Researcher: The target is CCR4-NOT transcription complex subunit 11 from Paramecium, possibly just one domain of it: MDKIKSLNIDIAQYQTDYLRPIPNIVTSDTLWNDNILLMNVQWNYTLEINYDKLSQVKEIIQKTCTTEISDEEQRVNAINTFKQLLFDYLSSEKELLKNCGFTCQRLPIIIEKNKEIAHFLLIQICNLDGFEEFLEVFIQTDVTQNTLELFAQLFGELKLPQEYITQYINYCIDFCNNIKEKQQQNKLVRFVSVFIQQMLKQKAFITKDILTDVRINNIQLLAFCIEFSKVGEVSKLFKLVKGQEPASQ

The starting design is a 63-residue minibinder: SEEIERELAILEFLIDKLLYLMINSDPEDFSEEDEKEFDELKSLFKKWLKKYIKSVEEEEENN

Co-folded model of the target and the binder:
Amino acid sequence: MDKIKSLNIDIAQYQTDYLRPIPNIVTSDTLWNDNILLMNVQWNYTLEINYDKLSQVKEIIQKTCTTEISDEEQRVNAINTFKQLLFDYLSSEKELLKNCGFTCQRLPIIIEKNKEIAHFLLIQICNLDGFEEFLEVFIQTDVTQNTLELFAQLFGELKLPQEYITQYINYCIDFCNNIKEKQQQNKLVRFVSVFIQQMLKQKAFITKDILTDVRINNIQLLAFCIEFSKVGEVSKLFKLVKGQEPASQ
Amino acid sequence: SEEIERELAILEFLIDKLLYLMINSDPEDFSEEDEKEFDELKSLFKKWLKKYIKSVEEEEENN
Repeated sequence: MDKIKSLNIDIAQYQTDYLRPIPNIVTSDTLWNDNILLMNVQWNYTLEINYDKLSQVKEIIQKTCTTEISDEEQRVNAINTFKQLLFDYLSSEKELLKNCGFTCQRLPIIIEKNKEIAHFLLIQICNLDGFEEFLEVFIQTDVTQNTLELFAQLFGELKLPQEYITQYINYCIDFCNNIKEKQQQNKLVRFVSVFIQQMLKQKAFITKDILTDVRINNIQLLAFCIEFSKVGEVSKLFKLVKGQEPASQ
Repeated sequence: SEEIERELAILEFLIDKLLYLMINSDPEDFSEEDEKEFDELKSLFKKWLKKYIKSVEEEEENN
């Protein structure tokens, strides 16, 4: 109550250098211009604070898109800077990051160059409307070790919609099938196999129900296991899916 | 449909046979006889999988 009244009334009543203490009942454009000037000063001060913070966040996001921050100290400093900026202005965290360049279009680049920072940024927006758009990036971009590890982290930390989990697993399988170079294919197949095993171990109850729907998902996963059975991790996955090894130890 | 369920039962049988070969040894360690049997089952599985997928797609288009 007092802040809003102070902002408007105290500015008009208690300015010593430019305005006389006169009630807001004055007839000239001069007084209106003085009030507009005072509101512009307050607005400019707020804009300059927000602009400086936005500029800092923009610079960090741009750096995460262009360079791999390999130094752990620099990575921690970048995350701490984000924490400080976000802590002070919590009312619309997704809008702040999105306005500063954290977009679905840039997410794949950030994942490949700075996976840990991508993880932090996604956690900050996971409760906001539109988070599903960021999840859909995983089924629109190349499958890599980084995208697999990041998705596994999110699966362990968040309650992801069941359909996205199913879609991502099927997307990974299809991506592996489309790789032409056999050596690269076997490498990614190994990563995908470990990823699925990890998901079965993390939330065995939920993940097993997702993967056991024979009509939609299980036959494709089993076909993947049979096609790539010469890869040792795929053999382990096949046995795990069919119940020969426990999902958790 | 009846054809889809038959195709699925054939696929499940082939999966069980493939799993039986893998329970006791890794595919890297297969004997020549087991390797041949595994390859034959894998070829049959691919054949029936194509039939199953085609049947499911046709039913969805008709429904």

How does it sit?

Modeller: All structures and effects here are model predictions, untested by experiment. The binder lays two helices, joined by a loop, against a mostly helical patch. Residues numbered above 200 are the target's; the others are the binder's.

On the first helix, I15, L19 and M22 gather around target F238, while L18 meets I226. On the second, F45 rests against A223 and I226, F38 meets S229, and K42 hydrogen-bonds to the backbone of E227. Salt bridges join binder D26, E35 and K46 to target K239, K230 and E227, respectively. This design is our first template.

Researcher: The first mutant has P to K at position 27, E to D at 28, E to P at 35 and Y to R at 52. In the template, P27 touches S229, E35 pairs with K230, and E28 and Y52 graze K230 and I219. What's the effect on binding?

Modeller: Negative, and strongly so, in the prediction. The mutant cannot be placed reliably, so there are no new contacts to read. Proline at 35 removes a charge and may disturb the second helix, but any of the four mutations could contribute.

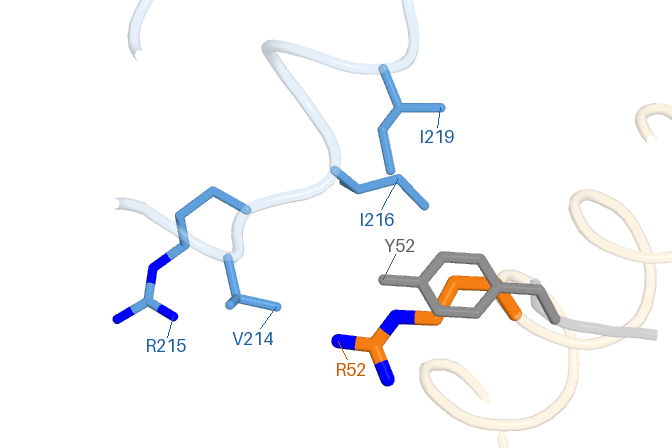
Y to R at position 52, with the old side chain gray, the new one orange, and target V214, R215, I216 and I219 blue. Here and below, any dashes link polar atoms that lie close in one sampled model; the text counts only contacts that most of the models share.

Researcher: Binder L8 only brushes target V214. Is L to Y at position 8 good or bad for binding?

Modeller: Good, by the prediction, and this mutant becomes the template. Y8 lies against R215 and I219. Its ring probably covers surface that leucine cannot reach, and aromatic rings suit both arginine and aliphatic neighbours. Elsewhere, P27 gains contact with K230, while D26 loses its salt bridge to K239.

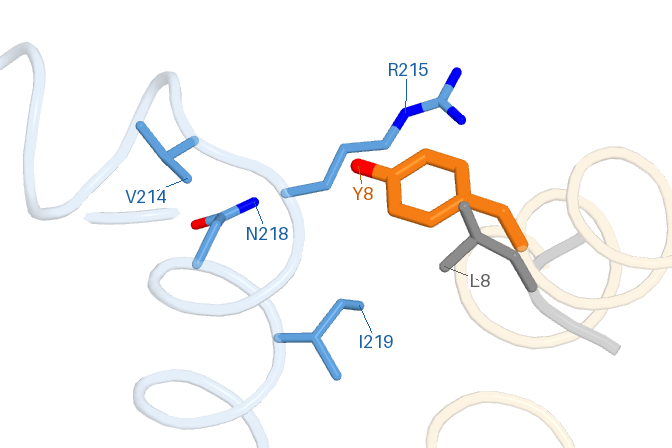
L to Y at position 8, beside target V214, R215, N218 and I219.

Researcher: Now take L to K at position 11, D to L at 16, F to A at 38 and K to R at 42. L11 touches I219, D16 pairs with K242, F38 meets S229, and K42 engages I226 and E227. Would this mutant bind less well than the template?

Modeller: Yes, it is predicted to bind far less well, and no dependable arrangement emerges. Putting a charge beside nonpolar I219 while removing the acidic partner of K242 could be costly, though the individual effects cannot be separated.

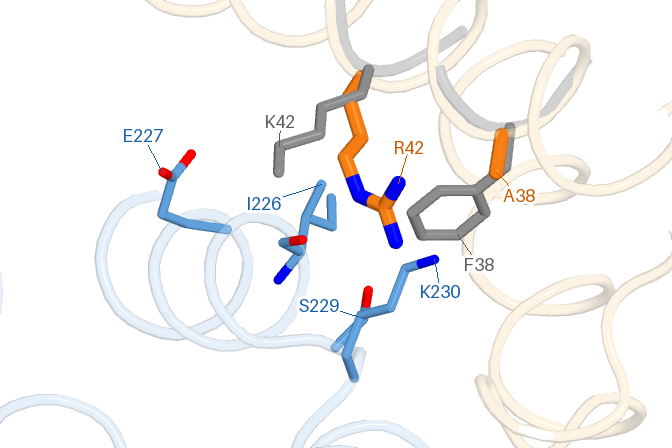
K to R at position 42 and F to A at 38, overlaid on the template's pose near target I226, E227, S229 and K230.

Researcher: Consider L to W at position 18, M to S at 22, E to W at 35 and F to M at 45. L18 and F45 share I226, M22 touches S229, S235 and F238, and E35 pairs with K230. True or false: the binder no longer binds as well as the template.

Modeller: True, the expected binding is much weaker. Where this mutant would sit is uncertain. Tryptophan may crowd I226, and serine would leave much of methionine's space empty, but these are inferences about a combined change.

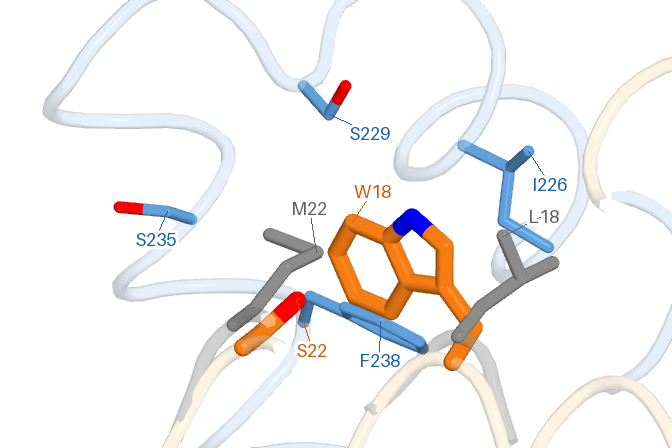
L to W at position 18 and M to S at 22, overlaid on the template's pose near target I226, S229, S235 and F238.

Researcher: Next come E to Y at position 5, L to V at 18, P to E at 27 and F to S at 38. E5 pairs with R215, L18 meets I226, and P27 and F38 both touch S229. Is binding tightened or loosened?

Modeller: Loosened a great deal, by the look of the model. Y5, E27 and S38 make no lasting contact, and V18 only skims I226 and F238. Y8 also leaves R215, although the D26 salt bridge returns. Thinner packing at several sites is a plausible cause.

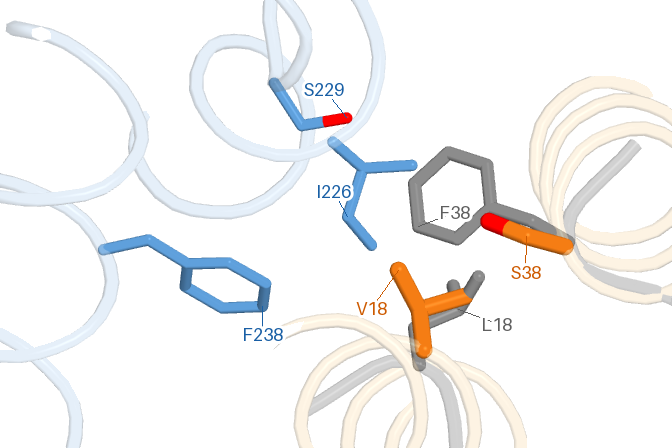
L to V at position 18 and F to S at 38, with target I226, S229 and F238.

Researcher: What about L to S at position 19, D to L at 26, F to V at 38 and L to F at 49? L19 rests on F238, K239 and K242, and F38 on S229. D26 grazes S235, and L49 grazes I219 and A223. What's the effect on binding?

Modeller: Negative, as predicted here. S19 keeps F238 and K242 but loses K239, while L26 and V38 have no stable partners. F49 lies against I219, Q220 and A223, yet I15 leaves F238 and P27 leaves the target's loop. The added packing apparently does not repay the losses.

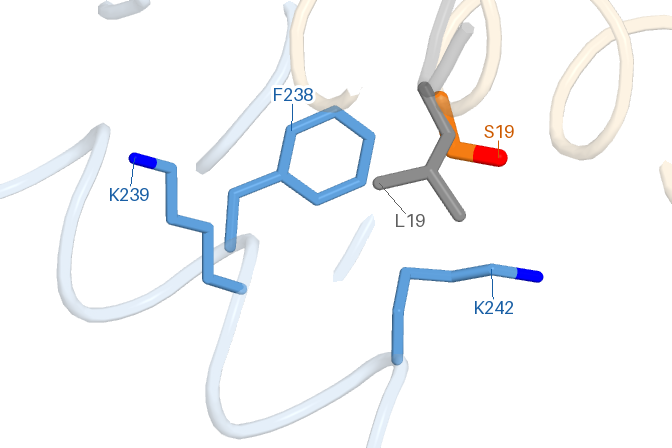
L to S at position 19, with target F238, K239 and K242.

Researcher: Another mutant has E to V at position 12, L to P at 19, D to N at 26 and L to Q at 49. Of the old residues, only L19 has substantial contacts, with F238, K239 and K242. Good or bad for binding?

Modeller: Very bad, according to the prediction. P19 loses those contacts and N26 has none; V12 brushes E245 and Q49 meets I219. Proline lacks the backbone hydrogen-bond donor a helix needs, so it may distort the first helix, although it is not changed alone.

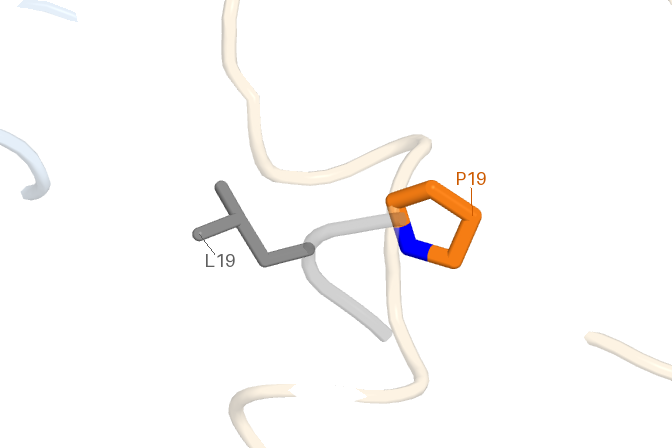
L to P at position 19, with the template laid onto the mutant's pose.

Researcher: Return to Y8, against R215 and I219. With only Y to M at position 8, would the binder bind less well?

Modeller: Yes, modelled binding is weaker, so Y8 stays. M8 keeps R215 but misses I219. Neither leucine nor methionine spans both target residues, which suggests that this reach is the tyrosine's advantage.

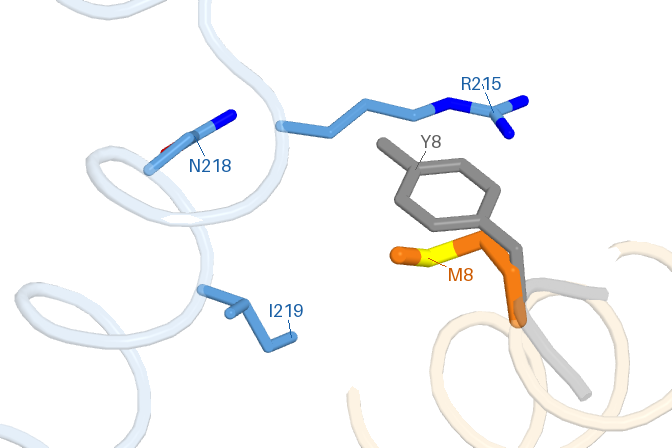
Y to M at position 8, with target R215, N218 and I219.

Researcher: Take Y to E at position 8, D to A at 26, E to W at 28 and K to N at 42. Y8 spans R215 and I219, and D26 and E28 graze S235 and K230. K42 touches I226 and holds E227 by both backbone and charge. True or false: binding falls below the template's.

Modeller: True, predicted binding falls far below it. E8 forms a salt bridge with R215, but E5 loses its own, so one pairing seems merely to replace another. W28 touches G232, A26 has no partner, and N42 scarcely reaches I226 or E227. Losing the ring and the long, positive lysine may both matter.

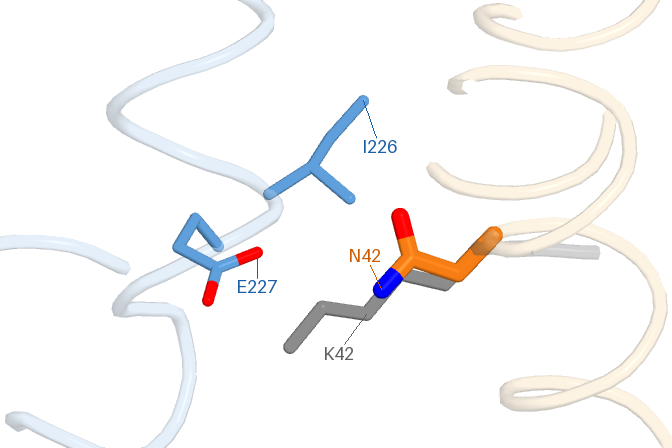
K to N at position 42, with target I226 and E227.

Researcher: Now L to M at position 18, L to Y at 19, Y to E at 20 and K to R at 46. L18 meets I226, L19 touches F238, K239 and K242, Y20 has no regular partner, and K46 pairs with E227. Tightened or loosened?

Modeller: Tightened, going by the prediction, and all four mutations enter the template. M18, Y19 and R46 keep their predecessors' partners, and E20 stays off the target. D26 regains its salt bridge with K239, while M22 loses S229. Tyrosine may cover F238 and the lysine stems more fully, but such similar contacts do not clearly explain the gain or single out a mutation.

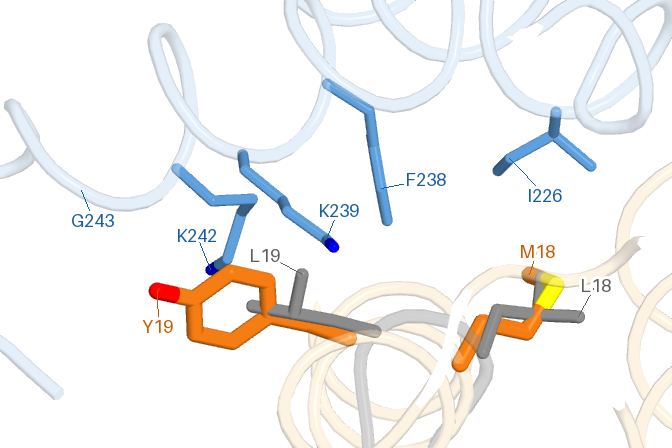
L to Y at position 19 and L to M at 18, with target I226, F238, K239 and K242.

Researcher: V56 makes no consistent contact with the target. What does V to I at position 56 do for binding?

Modeller: Neutral is the prediction, so the template is unchanged. I56 reaches target I216, but this contact at the edge is perhaps too small to matter.

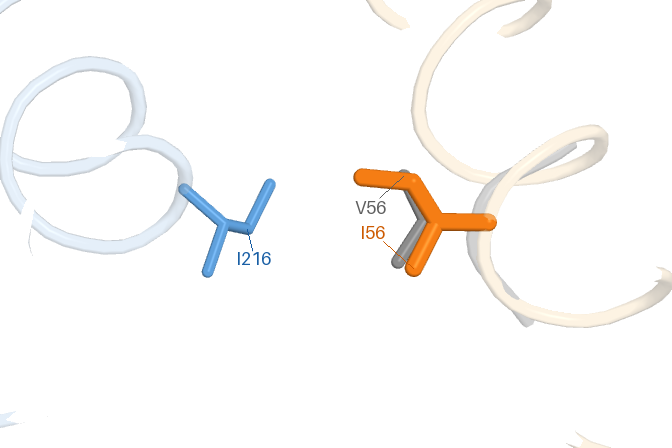
V to I at position 56, beside target I216.

Researcher: L49 lightly touches I219 and A223. Good or bad for binding: L to R at position 49?

Modeller: Neither, with computed binding about the same, and L49 stays. R49 rests against I219 and A223, presumably through its hydrocarbon stem, while K42 loses its packing and backbone hydrogen bond with E227. The gain and loss may cancel.

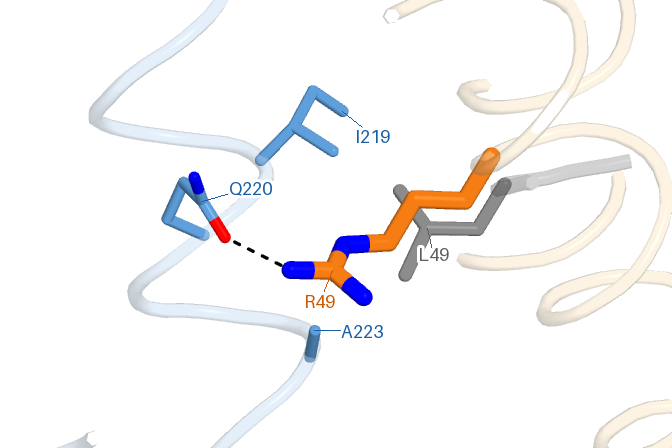
L to R at position 49, with target I219, Q220 and A223.

Researcher: Consider I to V at position 15, M to G at 18, Y to I at 19 and F to N at 45. I15 and Y19 share F238 and K242, while M18 and F45 share I226. Would this mutant bind less well than the template?

Modeller: Yes, much less well in the model. G18 and N45 hardly reach I226. V15 now meets I219, L222 and I226, I19 meets L222 and F238, and M22 moves onto I226, losing its hydrogen bond with K239. The D16 salt bridge goes too. Shrinking these side chains together seems to let the first helix slide along the target.

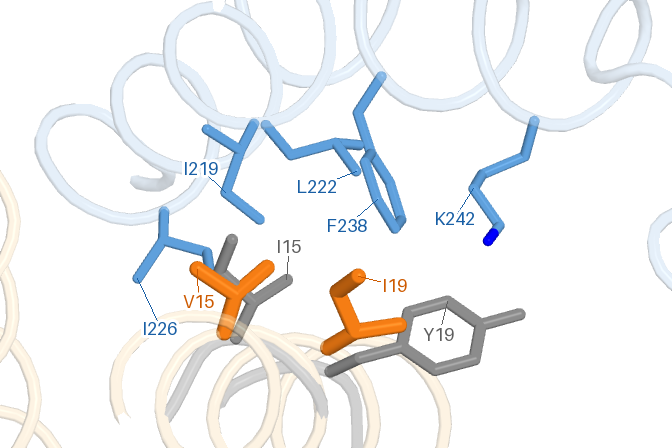
I to V at position 15 and Y to I at 19, with the template laid onto the mutant's pose near target I219, L222, I226, F238 and K242.

Researcher: In the binder's loop, E28 just brushes K230. True or false: with E to Q at position 28, the binder no longer binds as well.

Modeller: False, it is expected to bind about as well, and the template keeps E28. Q28 hydrogen-bonds to the backbone of K230. An exposed hydrogen bond competes with water, which may be why it adds so little.

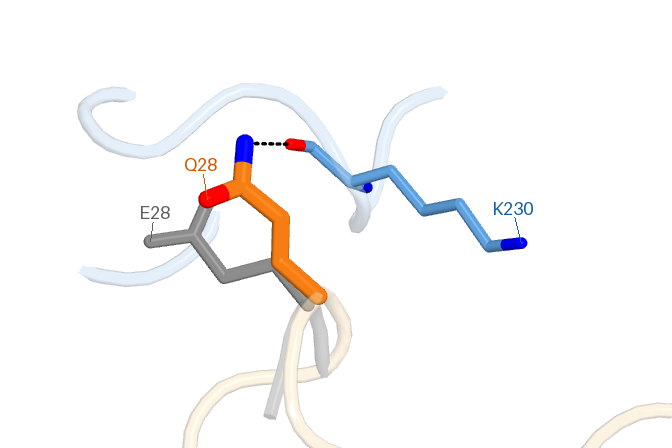
E to Q at position 28, beside target K230.

Researcher: F45 sits against A223 and I226. With F to W at position 45, is binding tightened or loosened?

Modeller: Greatly loosened, the prediction says. W45 keeps both partners and adds I219, which L49 and Y52 now also lean on. However, L11 loses I219, and K42 loses its packing and backbone hydrogen bond with E227. The larger ring probably forces the interface to rearrange, so added contacts need not mean a better fit.

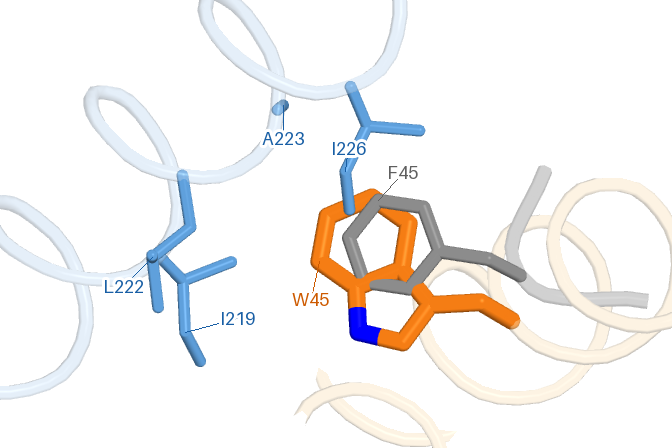
F to W at position 45, with target I219, L222, A223 and I226.

Researcher: Which design comes out best overall?

Modeller: The one carrying L to Y at position 8, L to M at 18, L to Y at 19, Y to E at 20 and K to R at 46. It is predicted to bind far better than the start, with a confidently modelled interface.

Its sequence is: SEEIEREYAILEFLIDKMYELMINSDPEDFSEEDEKEFDELKSLFRKWLKKYIKSVEEEEENN

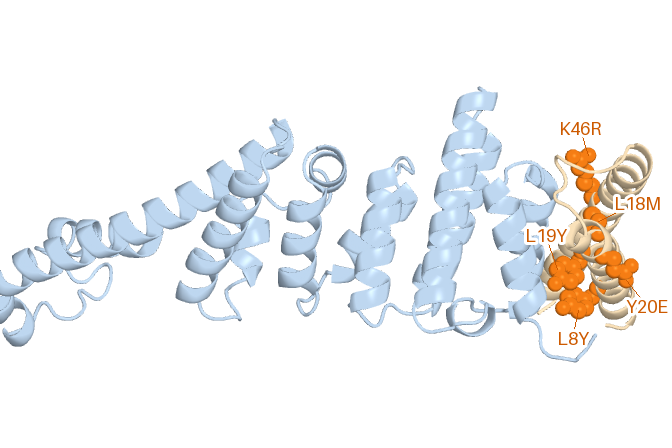
The whole final complex, with the target pale blue, the binder pale orange, and side chains that differ from the start as orange spheres.

Researcher: What does this target want from a binder?

Modeller: The predictions favor well-fitted nonpolar side chains over target I219, L222, A223, I226 and F238. Single mutations give the clearest evidence: tyrosine at binder position 8, spanning R215 and I219, and phenylalanine rather than tryptophan at 45. L11, I15, M18, Y19 and M22 complete that face, with P27 and F38 against the target's loop, though their support comes from contacts and combined mutations.

Around the rim, the favored design matches charges. Acidic residues at 5, 16, 26 and 35 face R215, K242, K239 and K230, and long basic residues at 42 and 46 face E227. Extra contacts at 28, 49 or 56 bring no clear predicted gain. The combined mutants argue against prolines within the helices, shrinking several core side chains at once, and stripping away charged partners.